How can a small protein grip a surface where oily and charged groups sit side by side? This site on the low molecular weight protein-tyrosine-phosphatase of Mycobacterium avium complex mixes tryptophan, isoleucine and methionine with threonines and arginines. A binder has to cover the nonpolar groups without depriving the polar ones of partners.

Target sequence: MASRPFHVTFVCTANICRSVIAEAIFAHQIRERGLDDLVKVSSAGITAWFARADPPALAVLQAHGYPTPNHRPTRLNSEHKCADLLVALARRHAHTLAAMGAPTDRVRVLRSFDPTTCAADVADPYRGTDHDYERAFTVIDAAMPGLHAYVAGKLKTIAPERFCADANDDGGQR

Starting minibinder, 65 residues: QEFTEEELKFLEEAEKKFKIELKEYKEDFGGLSKEAIFEFFLDFIYEIFGEDNSELVYRYLKKYL

Predicted structure:
């Protein structure tokens, strides 16, 4: 059976800072794990006003060794709404997605994947200091292990043959 | 004239973008009211351009409600 990739999209207000950082980290980590044929990564904003990502957001990514692709801020559209997982950078983005009719069982707040915190939101670093961008990067990055675990669980459901061939561990339940 | 030349440049750009968003959001997200789309747009202006600019945008664009 041919299957389409599992689609993860990151959503913030303008698609110039937080969702760009999250997309860049997660997409790179997916490629490093050899899963880029199984997972599609994108990002969007509630409004797309600017022509490019915020330069300090790209700078913090570069400082941490991530590629900074040519990013074009993109307004949320029906393809993003139909993603398998919509990852909101803050609770207010998740509320907006629900108000727009996104399926609530597909909407998660990014920091909910970080078990070490009860905080829900990534603070908007826009027009802030280098420290604000570094903090945004740090809290986004800290949520990535949990996000990867969640997506891996979904991938085992839709493409189990890829994980059976990879695993030497039969100690799991199936 | 209640808007300066610089304010009108900003507001004309905001109007162009809002008209596109109004059309595209109604097409992509059926059931959204124009009032809801306007509120999302004002929230963006507030976050990115500040309270004074969001008040200007409200005054200029409320004619679409």
């Amino acid at each position: 059976m041919a299957s389409r990739p599992f689609h993860v999209t990151f959503v913030c207000t303008a698609n110039i800072c937080r969702s760009v950082i999250a997309e860049a980290i997660f997409a790179h980590q997916i490629r490093e794990r050899g899963l880029d044929d199984l997972v599609k990564v994108s990002s969007a904003g509630i409004t797309a006003w600017f022509a490019r990502a915020d330069p300090p957001a790209l700078a913090v990514l570069q400082a941490h060794g991530y590629p900074t692709p040519n990013h074009r801020p993109t307004r949320l559209n029906s393809e993003h709404k139909c993603a398998d997982l919509l990852v909101a950078l803050a609770r207010r983005h998740a509320h907006t997605l629900a108000a727009m009719g996104a399926p609530t069982d597909r909407v998660r707040v990014l920091r909910s994947f970080d078990p070490t915190t009860c905080a829900a939101d990534v603070a908007d670093p826009y027009r802030g200091t280098d420290h604000d961008y570094e903090r945004a990067f740090t809290v986004i990055d800290a949520a990535m292990p949990g996000l990867h675990a969640y997506v891996a669980g979904k991938l085992k459901t839709i493409a189990p043959e890829r994980f059976c061939a990879d695993a030497n561990d039969d100690g799991g339940q199936r | 004239q209640e808007f300066t030349e610089e304010e009108l440049k900003f507001l004309e750009e905001a109007e162009k973008k809002f008209k596109i968003e109004l059309k595209e959001y109604k097409e992509d997200f059926g059931g959204l009211s124009k009032e809801a789309i306007f509120e999302f747009f004002l929230d963006f202006i507030y976050e990115i351009f500040g309270e004074d600019n969001s008040e200007l945008v409200y005054r200029y664009l409320k004619k679409y409600l």

All structures and outcomes here are computed predictions, not laboratory measurements. Each variant is made from the working design, the best so far, and compared with it.

## Variant 1: F40I

Binder F40, in helix 2, rests against target I46, T96 and M100. What happens when isoleucine takes its place?

Result: The variant comes out far behind in the prediction, with no reliable bound arrangement. A shorter, branched side chain probably cannot fill the ring's space.

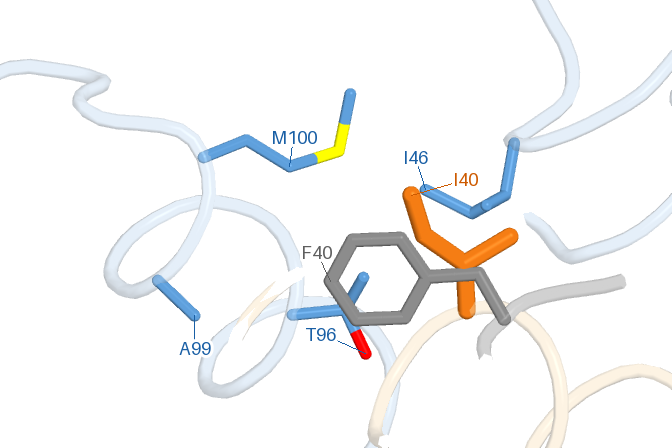
F40I near target I46, T96, A99 and M100, with the old side chain gray, the new one orange and target residues blue. Only one of the repeated predictions is pictured each time, with dashes for its possible hydrogen bonds; the discussion ignores those that don't recur across predictions.

## Variant 2: E13V and F44L

Binder E13, in helix 1, touches target W49, while binder F44, in helix 2, meets target T13, A14, T47 and W49. How do valine and leucine compare?

Result: The pair falls far behind. Both new residues still reach target W49, but binder L44 misses target A14, and binder F41 loses target T47. Looser packing may be responsible, though neither edit is isolated.

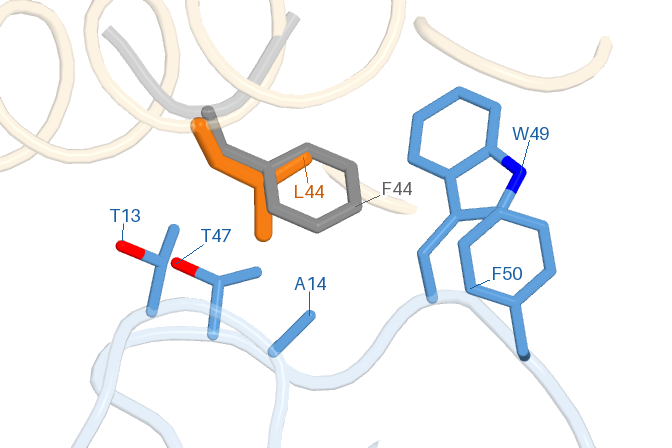
F44L beside target T13, A14, T47, W49 and F50.

## Variant 3: E21I and F49Y

In helix 1, binder E21 touches target T47 and forms a salt bridge with R75. Binder loop residue F49 lies against target W49 and F50. What comes of removing the charge and adding a hydroxyl?

Result: The prediction puts this variant far behind and cannot place it confidently. The missing charge, the added hydroxyl or both could be costly.

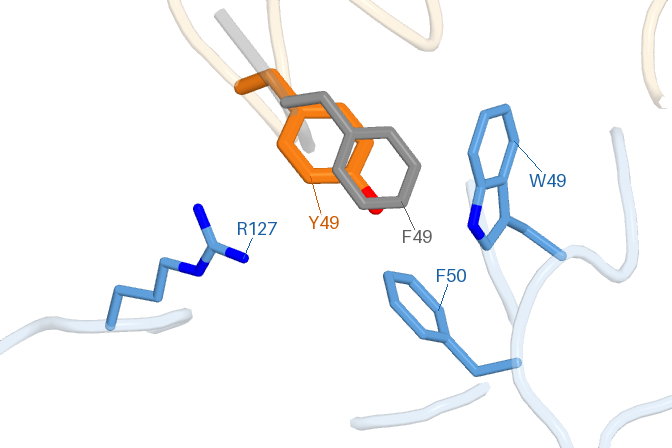
F49Y with target W49, F50 and R127.

## Variant 4: Y25W

Binder Y25, in helix 1, hydrogen-bonds to the backbone of target I46 and leans on R75 and M100. How does a larger aromatic fare?

Result: Tryptophan comes out far behind, and the binder's position becomes uncertain. Its bulkier rings probably cannot reproduce tyrosine's fit and hydrogen bond.

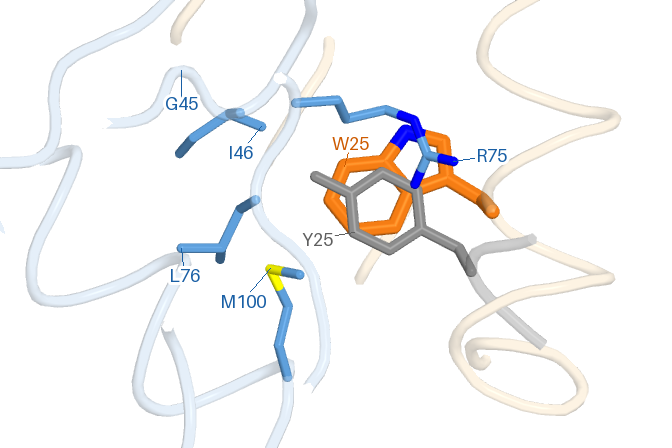
Y25W among target G45, I46, R75, L76 and M100.

## Variant 5: F29K

Late in helix 1, binder F29 contacts target L76, N77, K81 and M100. What does lysine do here?

Result: It lands far behind in the prediction. Binder K29 makes no lasting contact, and new salt bridges from binder D28 and D43 to target K81 and R92, respectively, do not compensate. The patch seems to prefer a nonpolar ring.

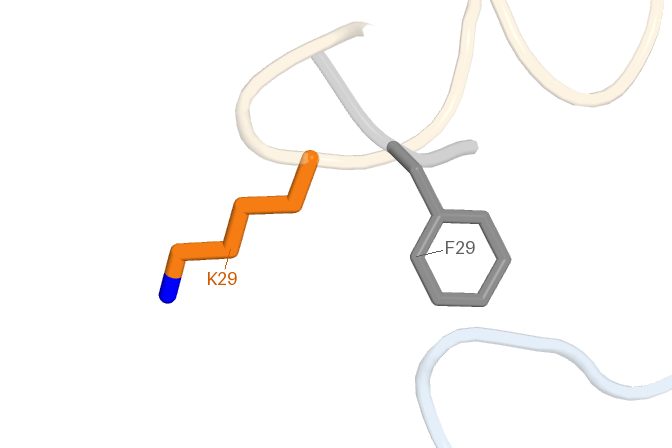
F29K, with the old binder laid onto the new pose and no target residue near enough to draw.

## Variant 6: F29H

Histidine offers a different ring where binder F29 meets target L76, N77, K81 and M100. How does it compare?

Result: This variant finishes far behind, without a dependable pose. Together with lysine, it suggests that the position needs hydrophobic bulk, which a small polar ring lacks.

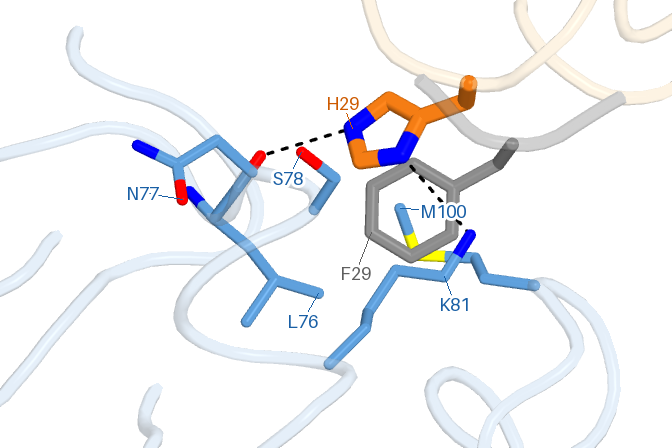
F29H near target L76, N77, S78, K81 and M100.

## Variant 7: F10L and E13I

Binder F10 and E13, both in helix 1, touch target W49. What if both become aliphatic?

Result: The design drops far behind, and no convincing complex emerges. Simply surrounding the tryptophan with oily groups appears insufficient, although the two effects cannot be separated.

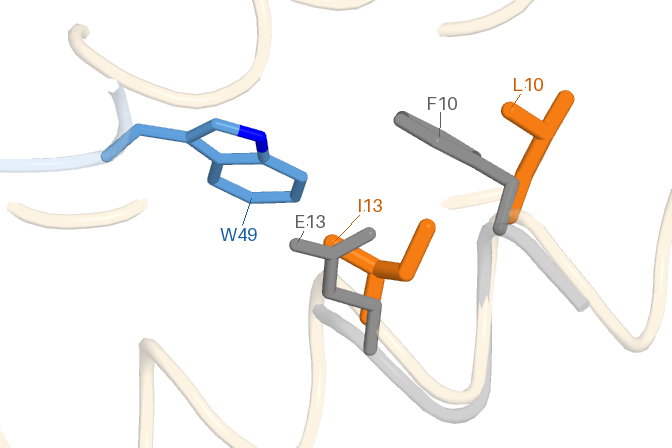
F10L and E13I beside target W49, with the variant laid onto the earlier design's pose.

## Variant 8: F38K

Binder F38, in helix 2, has no consistent contact with the target. Does a lysine there matter?

Result: F38K comes out ahead in the prediction and joins the working design. The lysine makes no steady contact either. Elsewhere, binder K17 gains a hydrogen bond to the backbone of target A48, binder Y25 reaches target L76, and binder F29 reaches target S78. Binder F10 and E13 ease off target W49, and binder D28 leaves target N77. No direct contact explains the gain; lysine may suit this position away from the interface and subtly shift the helices.

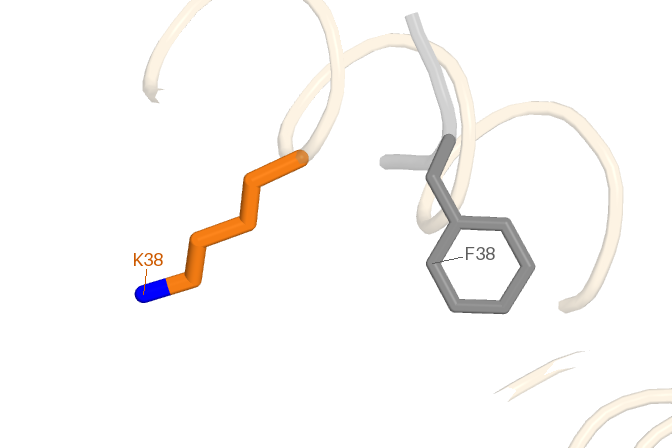
F38K, with the old binder laid onto the new pose and no target residue within drawing range.

## Variant 9: Y25M

Binder Y25 now touches target R75, L76 and M100 while bonding to the I46 backbone. What does flexible methionine make of this spot?

Result: The variant trails far behind. Binder M25 keeps target R75 and M100 but loses L76 and the hydrogen bond, while binder E47 gains a salt bridge to target R18. As with tryptophan, tyrosine's combination of shape and hydroxyl is probably missed.

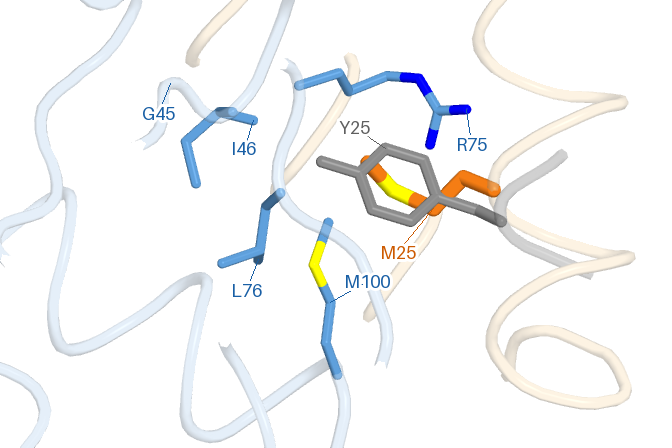
Y25M among target G45, I46, R75, L76 and M100.

## Variant 10: F49Y

In the working design, binder F49 rests on target W49. What does tyrosine do as the only edit?

Result: It comes out far behind, with no trustworthy placement. The hydroxyl may crowd the loop or lack a partner. This edit could thus account for variant 3, leaving the effect of binder E21I unknown.

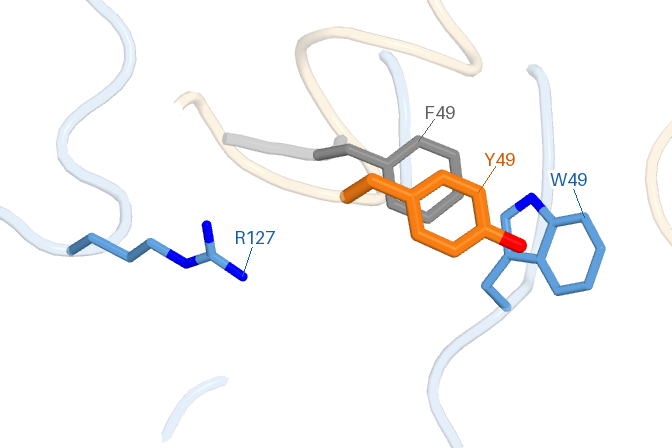
F49Y beside target W49 and R127.

## Variant 11: I48L

Binder loop residue I48 contacts target T47, W49 and F50. What follows when leucine moves the side chain's branch point?

Result: The prediction is about level, so the working design keeps isoleucine. Binder L48 trades target F50 for T13, while binder E13 and D43 pick up packing against target W49 and T96, respectively. Similar nonpolar volume seems to serve about equally well.

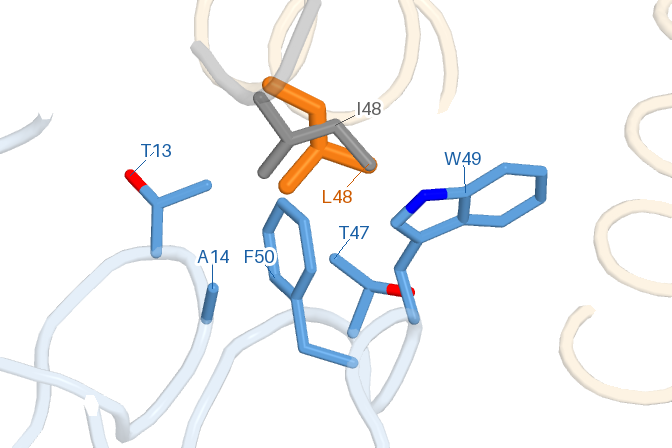
I48L with target T13, A14, T47, W49 and F50.

## Variant 12: Y25F and F40Y

Binder Y25 bonds to the backbone of target I46, and binder F40 sits against target I46 and M100. What if the first ring loses a hydroxyl and the second gains one?

Result: The swap ends far behind, its bound arrangement unresolved. It plausibly removes a useful hydrogen bond while putting a polar group in an oily patch, but either edit might dominate.

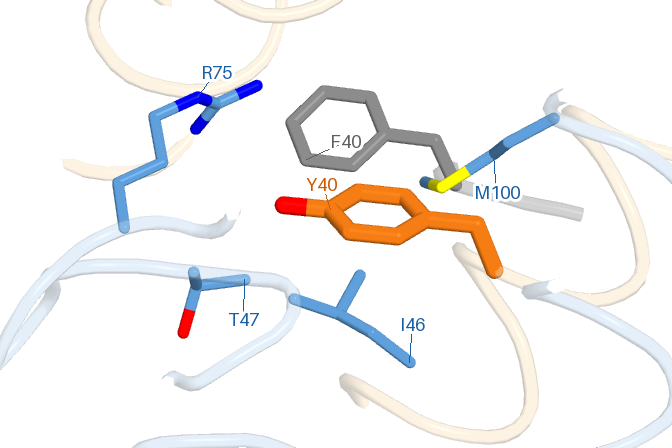
F40Y near target I46, T47, R75 and M100.

## Variant 13: D28S and E47L

Binder D28, in helix 1, pairs with target R75, and binder loop residue E47 hydrogen-bonds to target T13. How does the design respond when serine and leucine replace these acids?

Result: It falls far behind in the prediction and has no settled pose. Losing either polar interaction could be the cause.

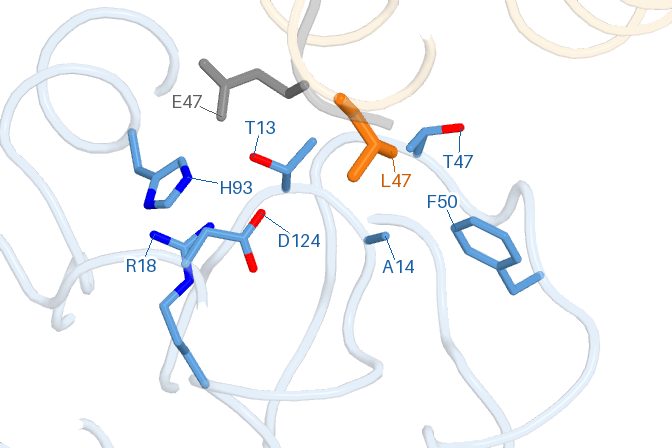
E47L with nearby target residues including T13, R18, H93 and D124.

## Variant 14: F10R

Binder F10 now only grazes target W49. What does arginine, which can stack on aromatic rings, do in its place?

Result: Arginine comes out far behind, and the binder cannot be placed with confidence. So faint a contact does not explain so large a loss; the phenylalanine may support the binder's own fold.

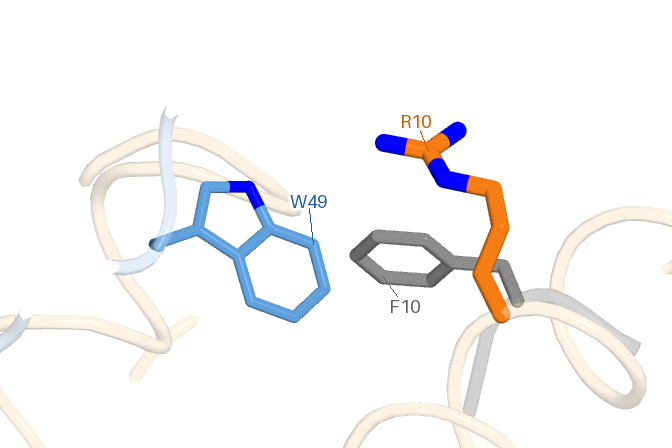
F10R beside target W49, with the variant laid onto the earlier design's pose.

## Variant 15: E24W and D43N

Binder E24, in helix 1, forms a salt bridge with target R75. Binder D43, in helix 2, pairs with target R92, touches I46 and hydrogen-bonds to T96. How do tryptophan and asparagine perform?

Result: Together they finish far behind, leaving the complex in doubt. Both arginines lose an acidic partner, which may matter, as may the tryptophan's bulk.

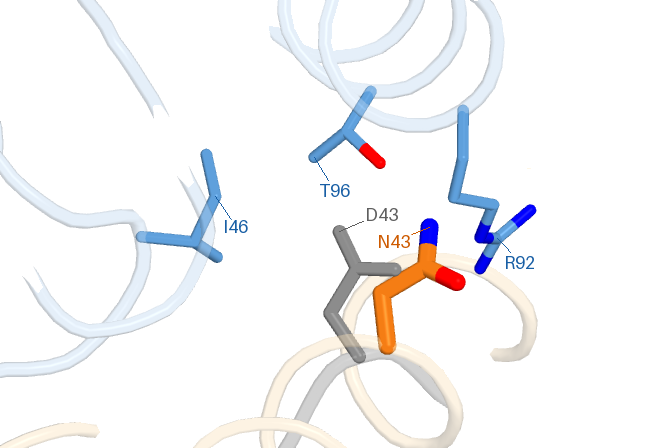
D43N near target I46, R92 and T96, with the variant laid onto the earlier design's pose.

## Variant 16: A14Y and L42Q

Binder A14, in helix 1, lies against target W49, and binder L42, in helix 2, against target R92. What happens when the first grows and the second turns polar?

Result: The prediction leaves this pair far behind, without a credible pose. Tyrosine may crowd the tryptophan, or glutamine may disturb the packing around helix 2.

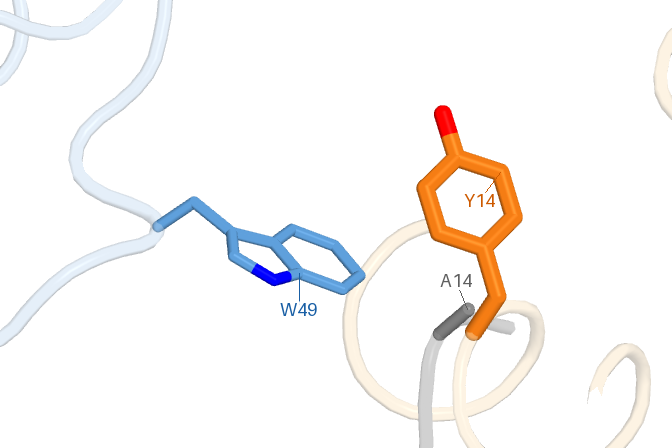
A14Y beside target W49.

## Variant 17: E39L and D43H

In helix 2, binder E39 and D43 both form salt bridges with target R92. The first also hydrogen-bonds to target R92 and H95 and touches T96 and A99; the second meets target I46 and bonds to T96. What do leucine and histidine bring?

Result: The variant comes out ahead, and both edits enter the working design. Binder L39 lies against target H95 and T96, while binder H43 contacts target I46, R92 and T96, keeping the hydrogen bond to T96. Binder E47 now pairs with target R92, binder E35 bonds to target H95, and binder F10 regains target W49. Binder F40 and F44 lose target M100 and W49, respectively. Thinning a cluster of acids while leaving the arginine a partner may help, but neither edit can take the credit alone.

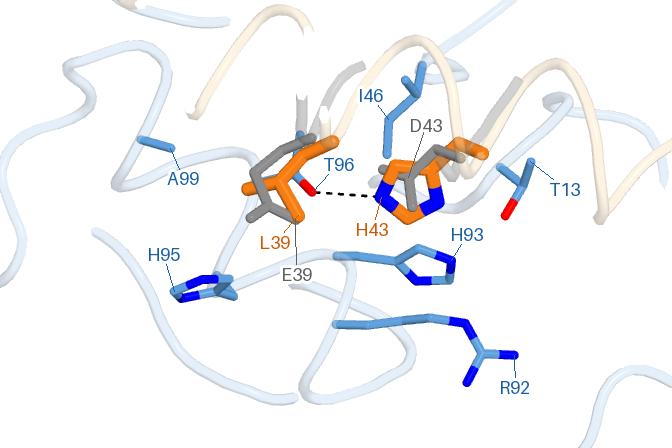
E39L and D43H with target residues including I46, R92, H95, T96 and A99.

## Variant 18: E21D and E47Q

Binder E21 hydrogen-bonds to target T47 and the A48 backbone and touches R75. Binder E47 bonds to target T13 and pairs with R92. What if the first is shortened and the second neutralized?

Result: The design comes out far behind, with no firm placement. Aspartate may fall short of its partners, and glutamine cannot form a salt bridge; either could explain the loss.

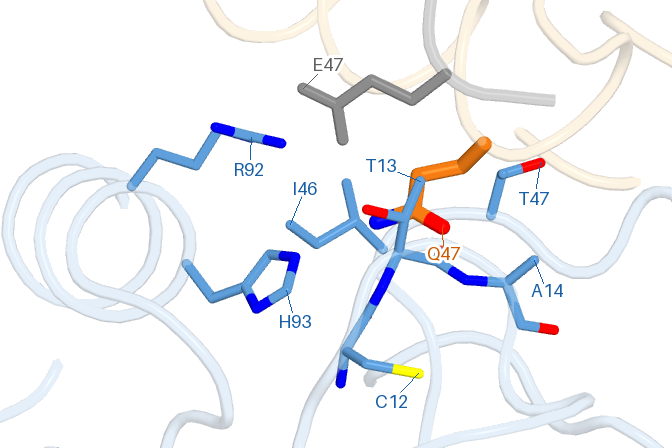
E47Q near target residues including T13, T47 and R92, with the variant laid onto the earlier design's pose.

## What this target wants

The best design is variant 17, which carries F38K, E39L and D43H. It comes out far ahead of the start in the prediction, with a confidently modelled interface.

Final sequence: QEFTEEELKFLEEAEKKFKIELKEYKEDFGGLSKEAIKLFFLHFIYEIFGEDNSELVYRYLKKYL

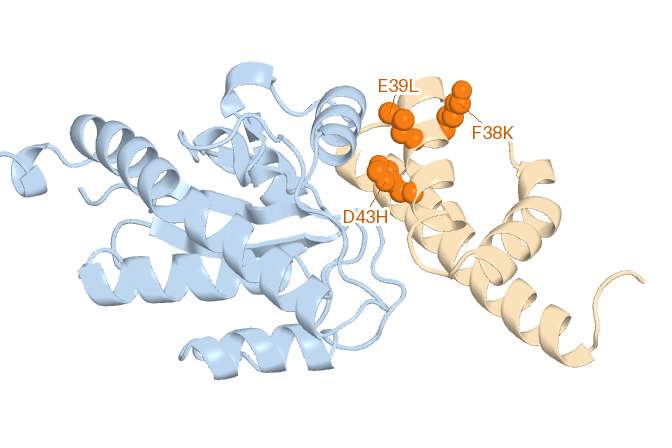
The final complex, with the target pale blue, the binder pale orange and side chains that differ from the start as orange spheres.

The predictions favor a particular set of aromatic side chains on the binder. Tyrosine at 25 bonds to the backbone of target I46, and phenylalanines at 29, 40 and 49 cover the target's L76 and M100 patch, I46 and W49, respectively. Every single edit at these positions falls far behind, as does arginine in place of binder F10. Binder position 48 accepts either isoleucine or leucine.

Around this core, the favored design keeps binder E24 and D28 opposite target R75, binder E21 bonded to target T47 and A48, and binder E47 between target T13 and R92. It also keeps a small binder A14 against target W49 and sets binder L39 and H43 against target T96. The evidence for these choices comes from paired edits, so each is less certain. Away from the interface, lysine is preferred to phenylalanine at binder position 38.

For predicted binding, avoid resizing the core rings, making the interface phenylalanines polar or charged, and removing acids without supplying other contacts in their place.